Interviewer: The target is a DUF3219 domain-containing protein from Bacillales, with this sequence: MATHIYLDNTPIQVVQYKQESVDGLQKVSIDFEVTSEMYHDTAVLLYQGAFHVRVPEDDIAFYGTIVRYSTSLTNLYEQNQTALYSLELKEGDPNEA

The starting nanobody, numbered sequentially rather than by an antibody scheme, is: DVQLVESGGGLVQPGGSLRLSCAASGFTFSTYSMGWFRQAPGKEREFIGAITSKRNIEYYADSEQGRFTISRDNSKNTLYLQMNSLRPEDTAVYYCAKDKDIYMPGPYEDDYDYWGQGTLVTVSS

Structure prediction before any mutation:
């Protein structure tokens, strides 16, 4: 199981990782931790919405977009908190406009 | 001045559907993420979900089970909440909210700087 992925040049240490192929296209699903200190920078990163996704441990690379996003509700405005983020990235969808 | 005006609330039977609207003015709607919250009687306001302006990425609270869909129409400066399979526990005042900044929206009230007055949804036999 992969322990790191990259969104563009940003490494993400994952708690859980799943890869699948849907109609010949890559899809990765990850869970990762975001601390109170990481909150703003994570929001800036994820807002890009599309990334060159790399999973070196599995020799996977593709251009993908966020198709699903959710978080736990731990309040990151309080110091020293950690929330769990869940993210699903899908290789380029020709119907995405 | 920023204004958010919710509409579409009302009485509906269990299992029914409603579509809420939030008319926005006083800011560049197309650059900000927008969120939906609700407050049931005697409870704290709870996050339902949000939608980004860029790529219309939908974000829902962990507890949401696919009954609600958030959408937006930037040409009409309007945010929508489609609610299906309504249950009595969905009875609440529903609020739309404007994100403070232009990045990925969060689920916290402190992420939002402007709020509508709310629209009441009552789910009852």
């Amino acid at each position: 199981m992969a322990t790191h992925i990259y969104l563009d040049n940003t490494p993400i240490q994952v708690v859980q990782y799943k890869q699948e192929s849907v109609d010949g296209l890559q899809k990765v699903s990850i869970d990762f931790e975001v601390t109170s200190e990481m909150y703003h920078d994570t929001a800036v990163l994820l807002y890009q919405g599309a990334f060159h996704v790399r999973v070196p441990e599995d020799d996977i690379a593709f251009y993908g977009t966020i198709v699903r996003y959710s978080t736990s509700l731990t309040n990151l405005y309080e110091q020293n908190q950690t929330a769990l983020y869940s993210l699903e990235l899908k290789e380029g969808d020709p119907n995405e406009a | 001045d920023v204004q958010l005006v919710e509409s579409g609330g009302g009485l509906v039977q269990p299992g029914g559907s409603l579509r809420l609207s939030c008319a926005a003015s006083g800011f560049t709607f197309s650059t900000y993420s927008m969120g939906w919250f609700r407050q049931a009687p005697g409870k704290e306001r709870e996050f339902i979900g949000a939608i980004t302006s860029k790529r219309n990425i939908e974000y829902y609270a962990d507890s949401e089970q696919g009954r609600f869909t958030i959408s937006r129409d930037n040409s009409k400066n309007t945010l929508y909440l489609q609610m299906n399979s309504l249950r009595p526990e969905d009875t609440a005042v529903y609020y739309c909210a404007k994100d403070k900044d232009i990045y990925m929206p969060g689920p916290y009230e402190d992420d939002y700087d402007y709020w509508g007055q709310g629209t009441l949804v009552t789910v009852s036999s």

All structures and binding changes here are computed predictions, not measurements.

The first swap is Tyr103→Phe in the binder's CDR3, where tyrosine rests against the target's helical residues His40, Ala43, Val44 and Tyr47. What happens?

Designer: Predicted binding hardly moves, so the starting design remains the current lead. Phenylalanine keeps the contacts with target Ala43 and Val44, and the hydroxyl appears dispensable.

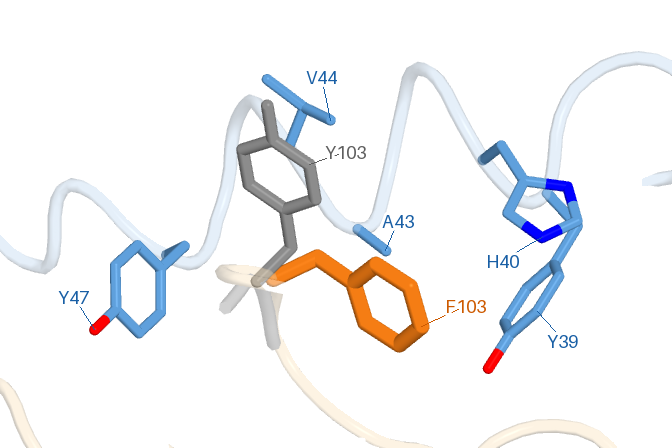
Binder Tyr103→Phe, with the old side chain gray, the new one orange and target residues, including His40, Ala43, Val44 and Tyr47, blue. Dashes in these pictures mark polar contacts in a single prediction; the text goes by what most predictions agree on, which may be fewer bonds.

Interviewer: Also in CDR3, Asp111 hydrogen-bonds to target Tyr39 and Tyr77 and lies against the latter. What about Asp111→Tyr?

Designer: That brings a large predicted loss. No reliable binding arrangement emerges, perhaps because a bulky ring cannot reproduce the short carboxylate's hydrogen bonds.

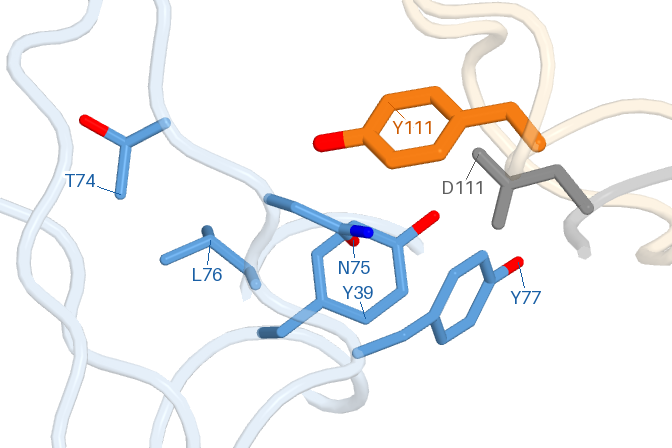
Binder Asp111→Tyr near target Tyr39, Asn75 and Tyr77.

Interviewer: Met104 in CDR3 nestles among target Ala43, Leu46, Tyr47 and Tyr69, with a backbone-to-backbone hydrogen bond to Ala43. How does Met104→Tyr fare?

Designer: It is a predicted loss. Tyrosine touches only target Ala43, without the backbone bond, and binder Tyr103 loses its contact there. New contacts from binder Glu58, Ala61 and Asp62 suggest that the nanobody shifts because a rigid ring fits poorly where flexible methionine sits.

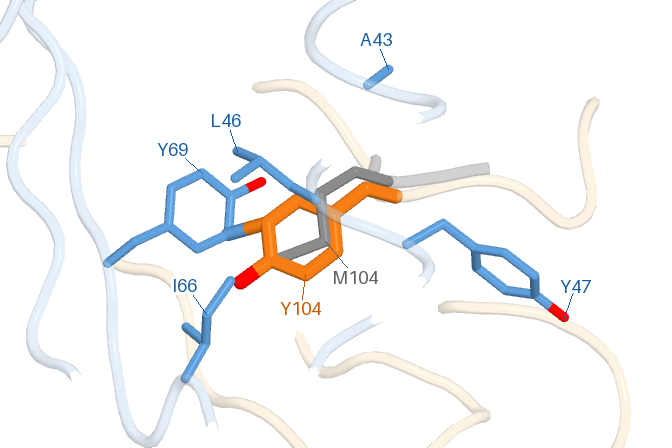
Binder Met104→Tyr among target Ala43, Leu46, Tyr47 and Tyr69.

Interviewer: CDR3's Tyr108 touches target Tyr39 and the loop from Thr74 to Tyr77, hydrogen-bonding to the backbone of Thr74 and Leu76. What does Tyr108→Lys do?

Designer: The predicted loss is large, and the binder's placement becomes uncertain. A charge may be unwelcome against this partly aromatic surface.

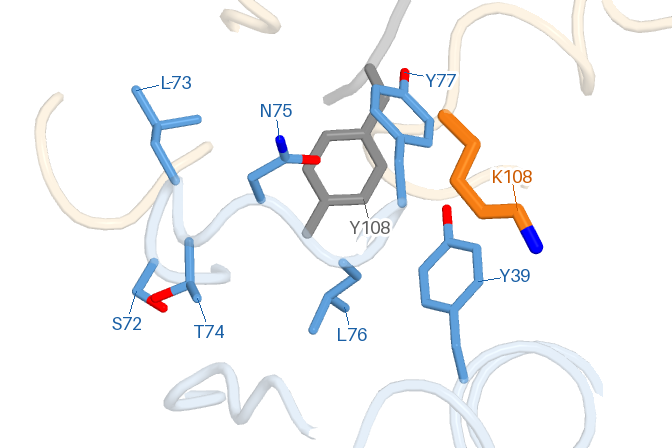
Binder Tyr108→Lys beside target Tyr39 and Ser72 through Tyr77.

Interviewer: In CDR2, Tyr59 lies along the target strand at Tyr69, Ser70 and Thr71, hydrogen-bonding to Thr71. And Tyr59→Phe?

Designer: This gives a predicted gain and becomes the current lead. The ring keeps its packing without the hydrogen bond. Elsewhere, the backbone of binder Pro105 gains a bond to target Tyr69, while that of binder Ile102 loses one to target Tyr47. Packing seems to matter more here than the hydroxyl, which can be costly to strip of water.

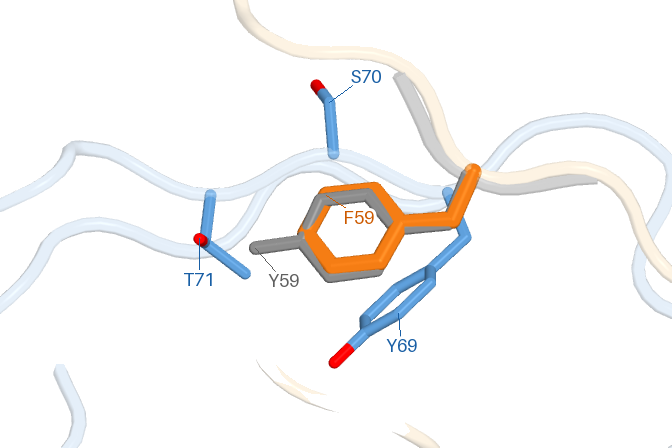
Binder Tyr59→Phe against target Tyr69, Ser70 and Thr71.

Interviewer: With Phe59 carried forward, binder Asp111 still bonds to target Tyr39 and Tyr77. What comes of Asp111→Leu?

Designer: A large predicted loss follows, with no dependable model of the complex. Leucine branches like aspartate but its side chain cannot accept hydrogen bonds, so shape alone is probably insufficient.

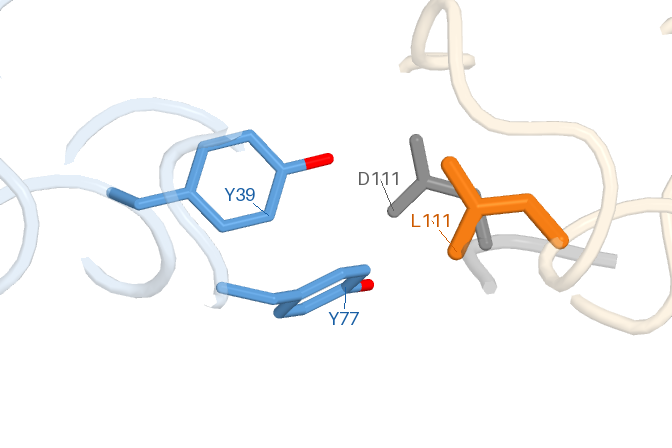
Binder Asp111→Leu with target Tyr39 and Tyr77.

Interviewer: And Asp111→Val, facing those same target tyrosines?

Designer: Here too the predicted loss is large. Valine only grazes them, and binder Tyr108 loses contact with target Leu76. Binder Asp110 trades its backbone bond to target Tyr77 for a bond to Asn75, suggesting that the disturbance spreads along CDR3.

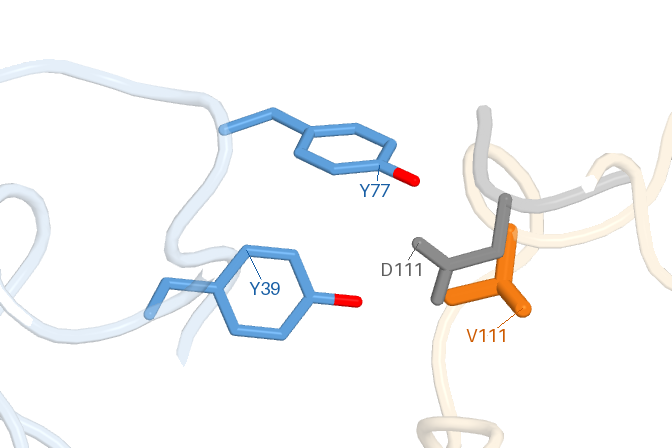
Binder Asp111→Val with target Tyr39 and Tyr77.

Interviewer: In the current lead, Tyr108 still meets target Tyr39 and the loop, bonding to Thr74's backbone. How about Tyr108→Phe?

Designer: That mutant shows a predicted loss. The ring keeps its packing partners but lacks the hydrogen bond, so the hydroxyl seems useful when a ring occupies this spot.

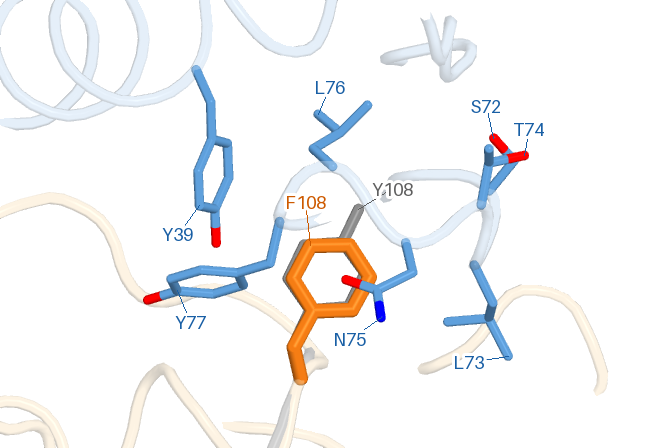
Binder Tyr108→Phe beside target Tyr39 and Ser72 through Tyr77.

Interviewer: What if Asp111→Ile replaces the binder's carboxylate at target Tyr39 and Tyr77?

Designer: The result is a large predicted loss, and the binding geometry is unresolved. Again, a hydrocarbon side chain probably leaves the tyrosine hydroxyls without their partner.

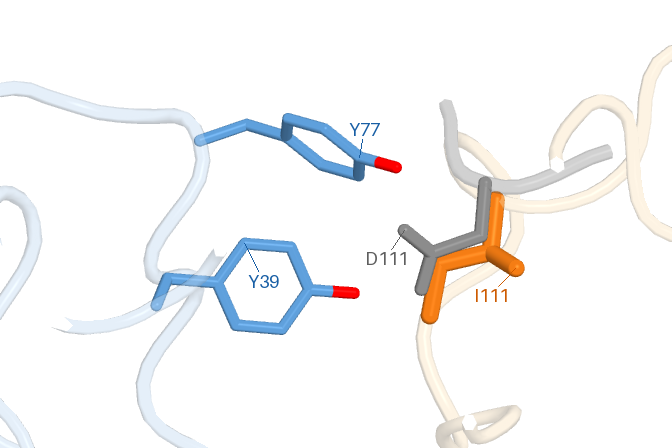
Binder Asp111→Ile with target Tyr39 and Tyr77.

Interviewer: Thr31 in CDR1 only brushes target Tyr47. What does Thr31→Ile change?

Designer: Predicted binding is essentially level, so threonine stays. Isoleucine is similarly peripheral, and likely too distant to contribute.

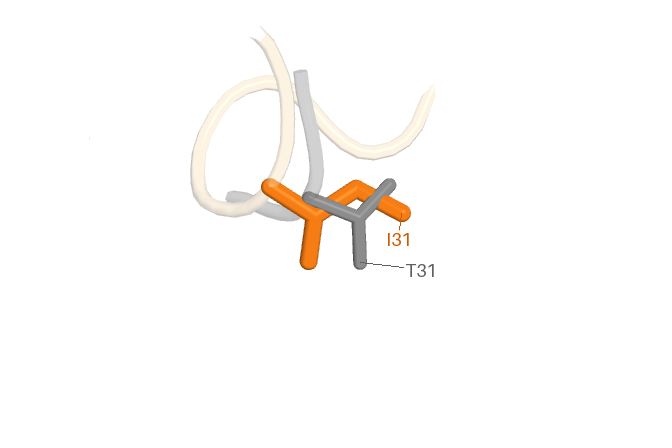
Binder Thr31→Ile, with no target residue near enough to be drawn.

Interviewer: Pro107 in CDR3 leans on Leu73 in the target loop. How does Pro107→Thr turn out?

Designer: It produces a large predicted loss, and the complex cannot be modelled with confidence. Proline restricts the backbone, so it may hold CDR3 in shape as well as supplying a nonpolar contact.

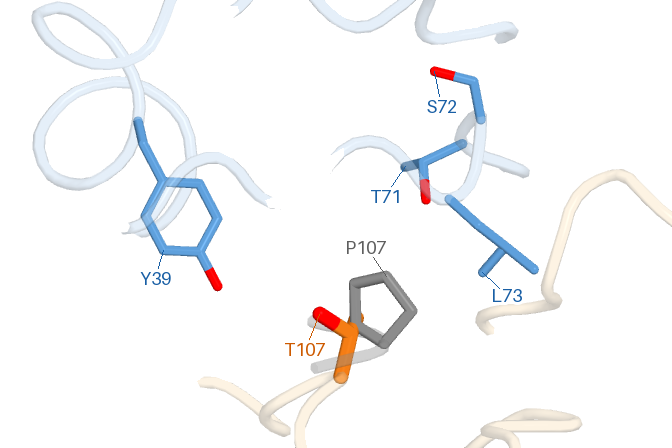
Binder Pro107→Thr near target Tyr39, Thr71, Ser72 and Leu73.

Interviewer: Lys100 in CDR3 scarcely reaches target Tyr77. And Lys100→Asn?

Designer: There is no appreciable predicted change, and the current lead stands. Asparagine also makes little contact, which suggests the positive charge adds little.

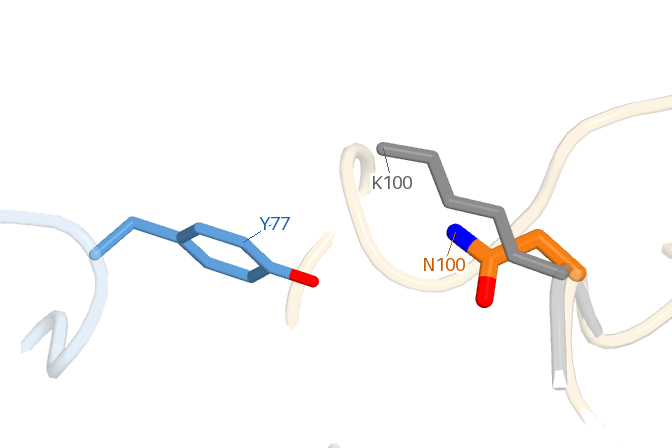
Binder Lys100→Asn near target Tyr77.

Interviewer: Binder Phe59 covers target Tyr69, Ser70 and Thr71. What happens with Phe59→Arg?

Designer: The mutant suffers a large predicted loss. Arginine hydrogen-bonds to target Thr71, including its backbone, but gives up Ser70, and binder Pro105 loses its bond to target Tyr69. Extra hydrogen bonding apparently cannot replace a flat, uncharged ring on this strand.

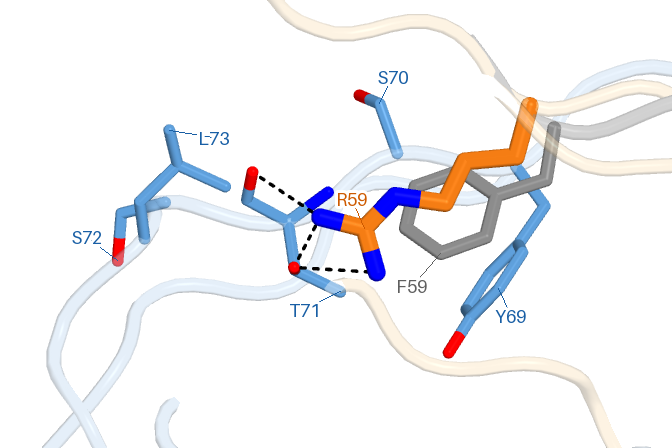
Binder Phe59→Arg along target Tyr69 through Leu73.

Interviewer: Arg55 in CDR2 bonds to the backbone of target Gln48 and touches Gly49. What about Arg55→Tyr?

Designer: The prediction is about even, so arginine is kept. Tyrosine loses the bond but contacts target Gly49 and Pro94, plausibly a balanced exchange.

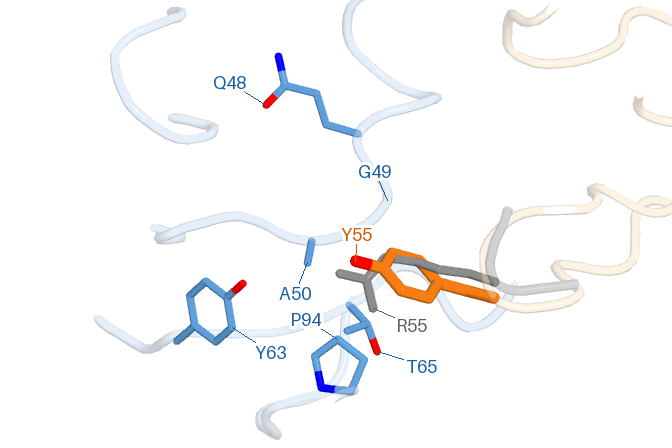
Binder Arg55→Tyr near target Gln48, Gly49 and Pro94.

Interviewer: Its CDR2 neighbour Lys54 rests on target Tyr47. How does Lys54→Trp do?

Designer: It comes out as a predicted loss. Tryptophan reaches target Tyr47 and Gln48, and binder Arg55 gains a salt bridge to target Asp93. However, the hydrogen bonds from binder Ser53 to target Tyr47 and from binder Arg55 to target Gln48 disappear. The large ring may displace its neighbours.

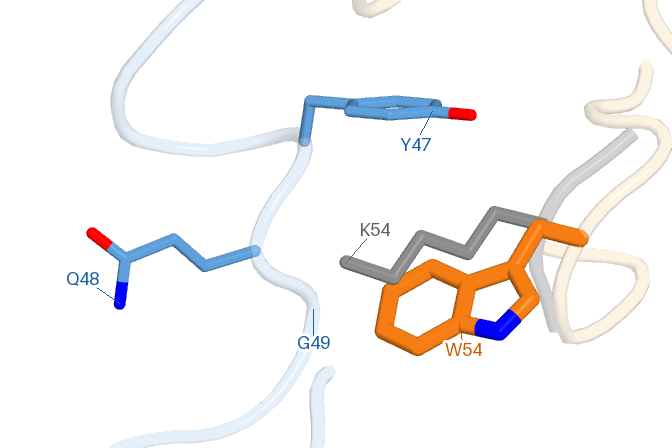
Binder Lys54→Trp beside target Tyr47, Gln48 and Gly49.

Interviewer: Back at binder Tyr108, against target Tyr39 and Thr74 through Tyr77, what does Tyr108→Asp give?

Designer: A large predicted loss, with no trustworthy placement of the binder. Together with lysine, this suggests the site tolerates neither charge.

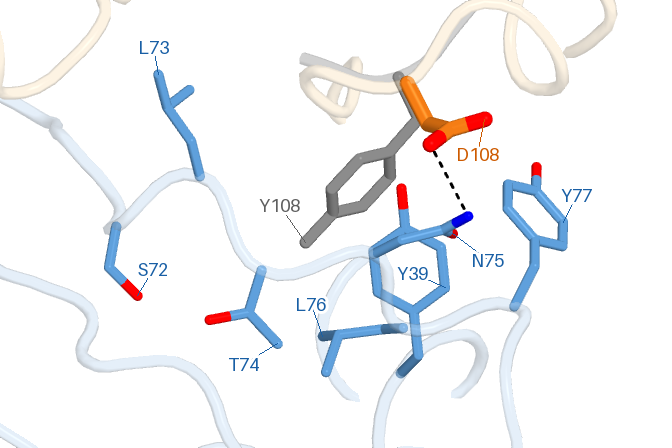
Binder Tyr108→Asp beside target Tyr39 and Ser72 through Tyr77.

Interviewer: And Asp111→Trp, where the binder hydrogen-bonds to target Tyr39 and Tyr77?

Designer: The predicted loss is large, and the new contacts are too uncertain to read. Aliphatic and aromatic replacements alike fare badly, pointing to a need for a compact hydrogen-bond acceptor. These mutants do not separate that role from the negative charge.

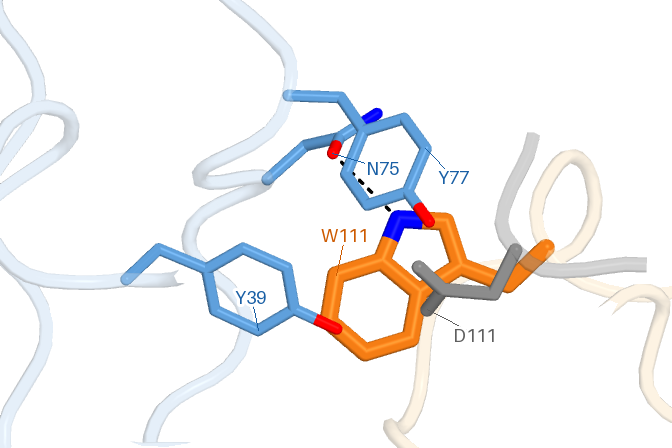
Binder Asp111→Trp near target Tyr39, Asn75 and Tyr77.

Interviewer: Binder Tyr108 still spans target Tyr39 and the loop, with its bond to Thr74. What about Tyr108→Val?

Designer: That yields a predicted gain, and Val108 joins Phe59 in the current lead. Valine touches just target Leu73 and Asn75. Binder Asp110 now packs against and hydrogen-bonds to target Asn75, and binder Ile102 regains its backbone bond to target Tyr47. Hydrogen bonds from binder Ser53 and the backbones of Met104 and Asp110 are lost.

The contacts alone do not explain the gain. Possibly a small, uncharged side chain lets CDR3 settle differently, whereas phenylalanine keeps tyrosine's bulk without its hydrogen bond.

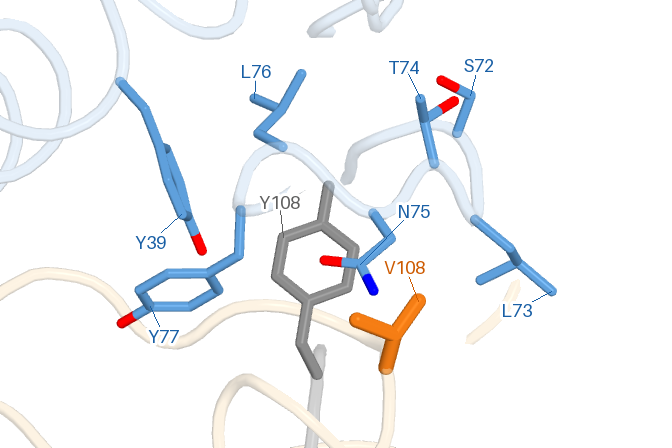
Binder Tyr108→Val beside target Tyr39 and Ser72 through Tyr77.

Interviewer: Gly106 in CDR3 makes only glancing contact with target Tyr39. How does Gly106→Met fare?

Designer: It leads to a predicted loss, so glycine stays. Methionine reaches target Tyr39, Asn75, Leu76 and Tyr77, and binder Ser53, Pro105 and Asp110 add contacts. Yet binder Asp111 loses its hydrogen bond to target Tyr39. That bond, or glycine's backbone freedom, may be worth more than the added packing.

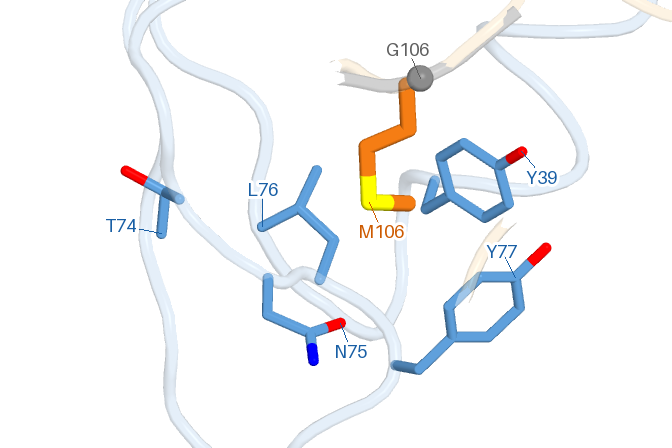
Binder Gly106→Met near target Tyr39 and Thr74 through Tyr77.

Interviewer: Which design comes out best overall?

Designer: The mutant carrying Tyr59→Phe and Tyr108→Val, which has a confidently modelled interface and a large predicted gain over the start. Its sequence is: DVQLVESGGGLVQPGGSLRLSCAASGFTFSTYSMGWFRQAPGKEREFIGAITSKRNIEFYADSEQGRFTISRDNSKNTLYLQMNSLRPEDTAVYYCAKDKDIYMPGPVEDDYDYWGQGTLVTVSS

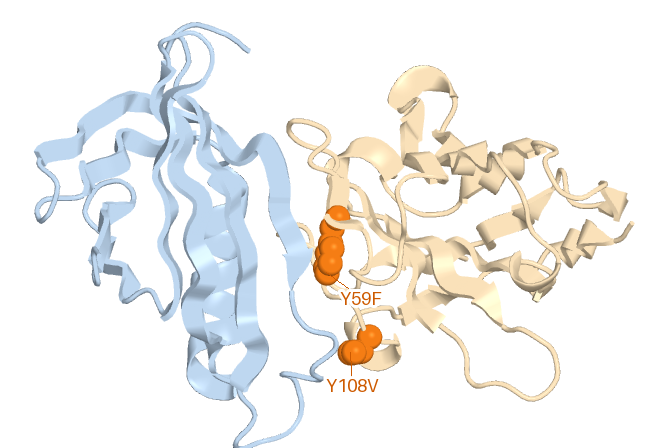
The final complex, with the target pale blue, the binder pale orange and the side chains of binder Phe59 and Val108 as orange spheres.

Interviewer: So what does this target want from a binder?

Designer: The predictions favor an interface carried by CDR2 and CDR3. On the target's Tyr69 to Thr71 strand, they prefer a plain aromatic ring at binder position 59. On the target helix around Ala43 and Tyr47, they favor flexible methionine at binder position 104 and accept either tyrosine or phenylalanine at 103.

Along the target loop, they favor binder Pro107 and a small nonpolar side chain at 108, with glycine kept at 106. In that arrangement, binder Asp110 bonds to target Asn75, while binder Asp111, which tolerates none of the swaps tried, bonds to target Tyr39 and rests on Tyr77. The swaps at binder positions 31, 55 and 100 make little predicted difference.

The predictions argue against hydrophobic or aromatic residues at binder position 111, a charge at 108, arginine at 59, threonine at 107, and added bulk at 54, 104 or 106. They also suggest judging each swap by what happens to its neighbours, since a side chain can touch more of the target while predicted binding weakens.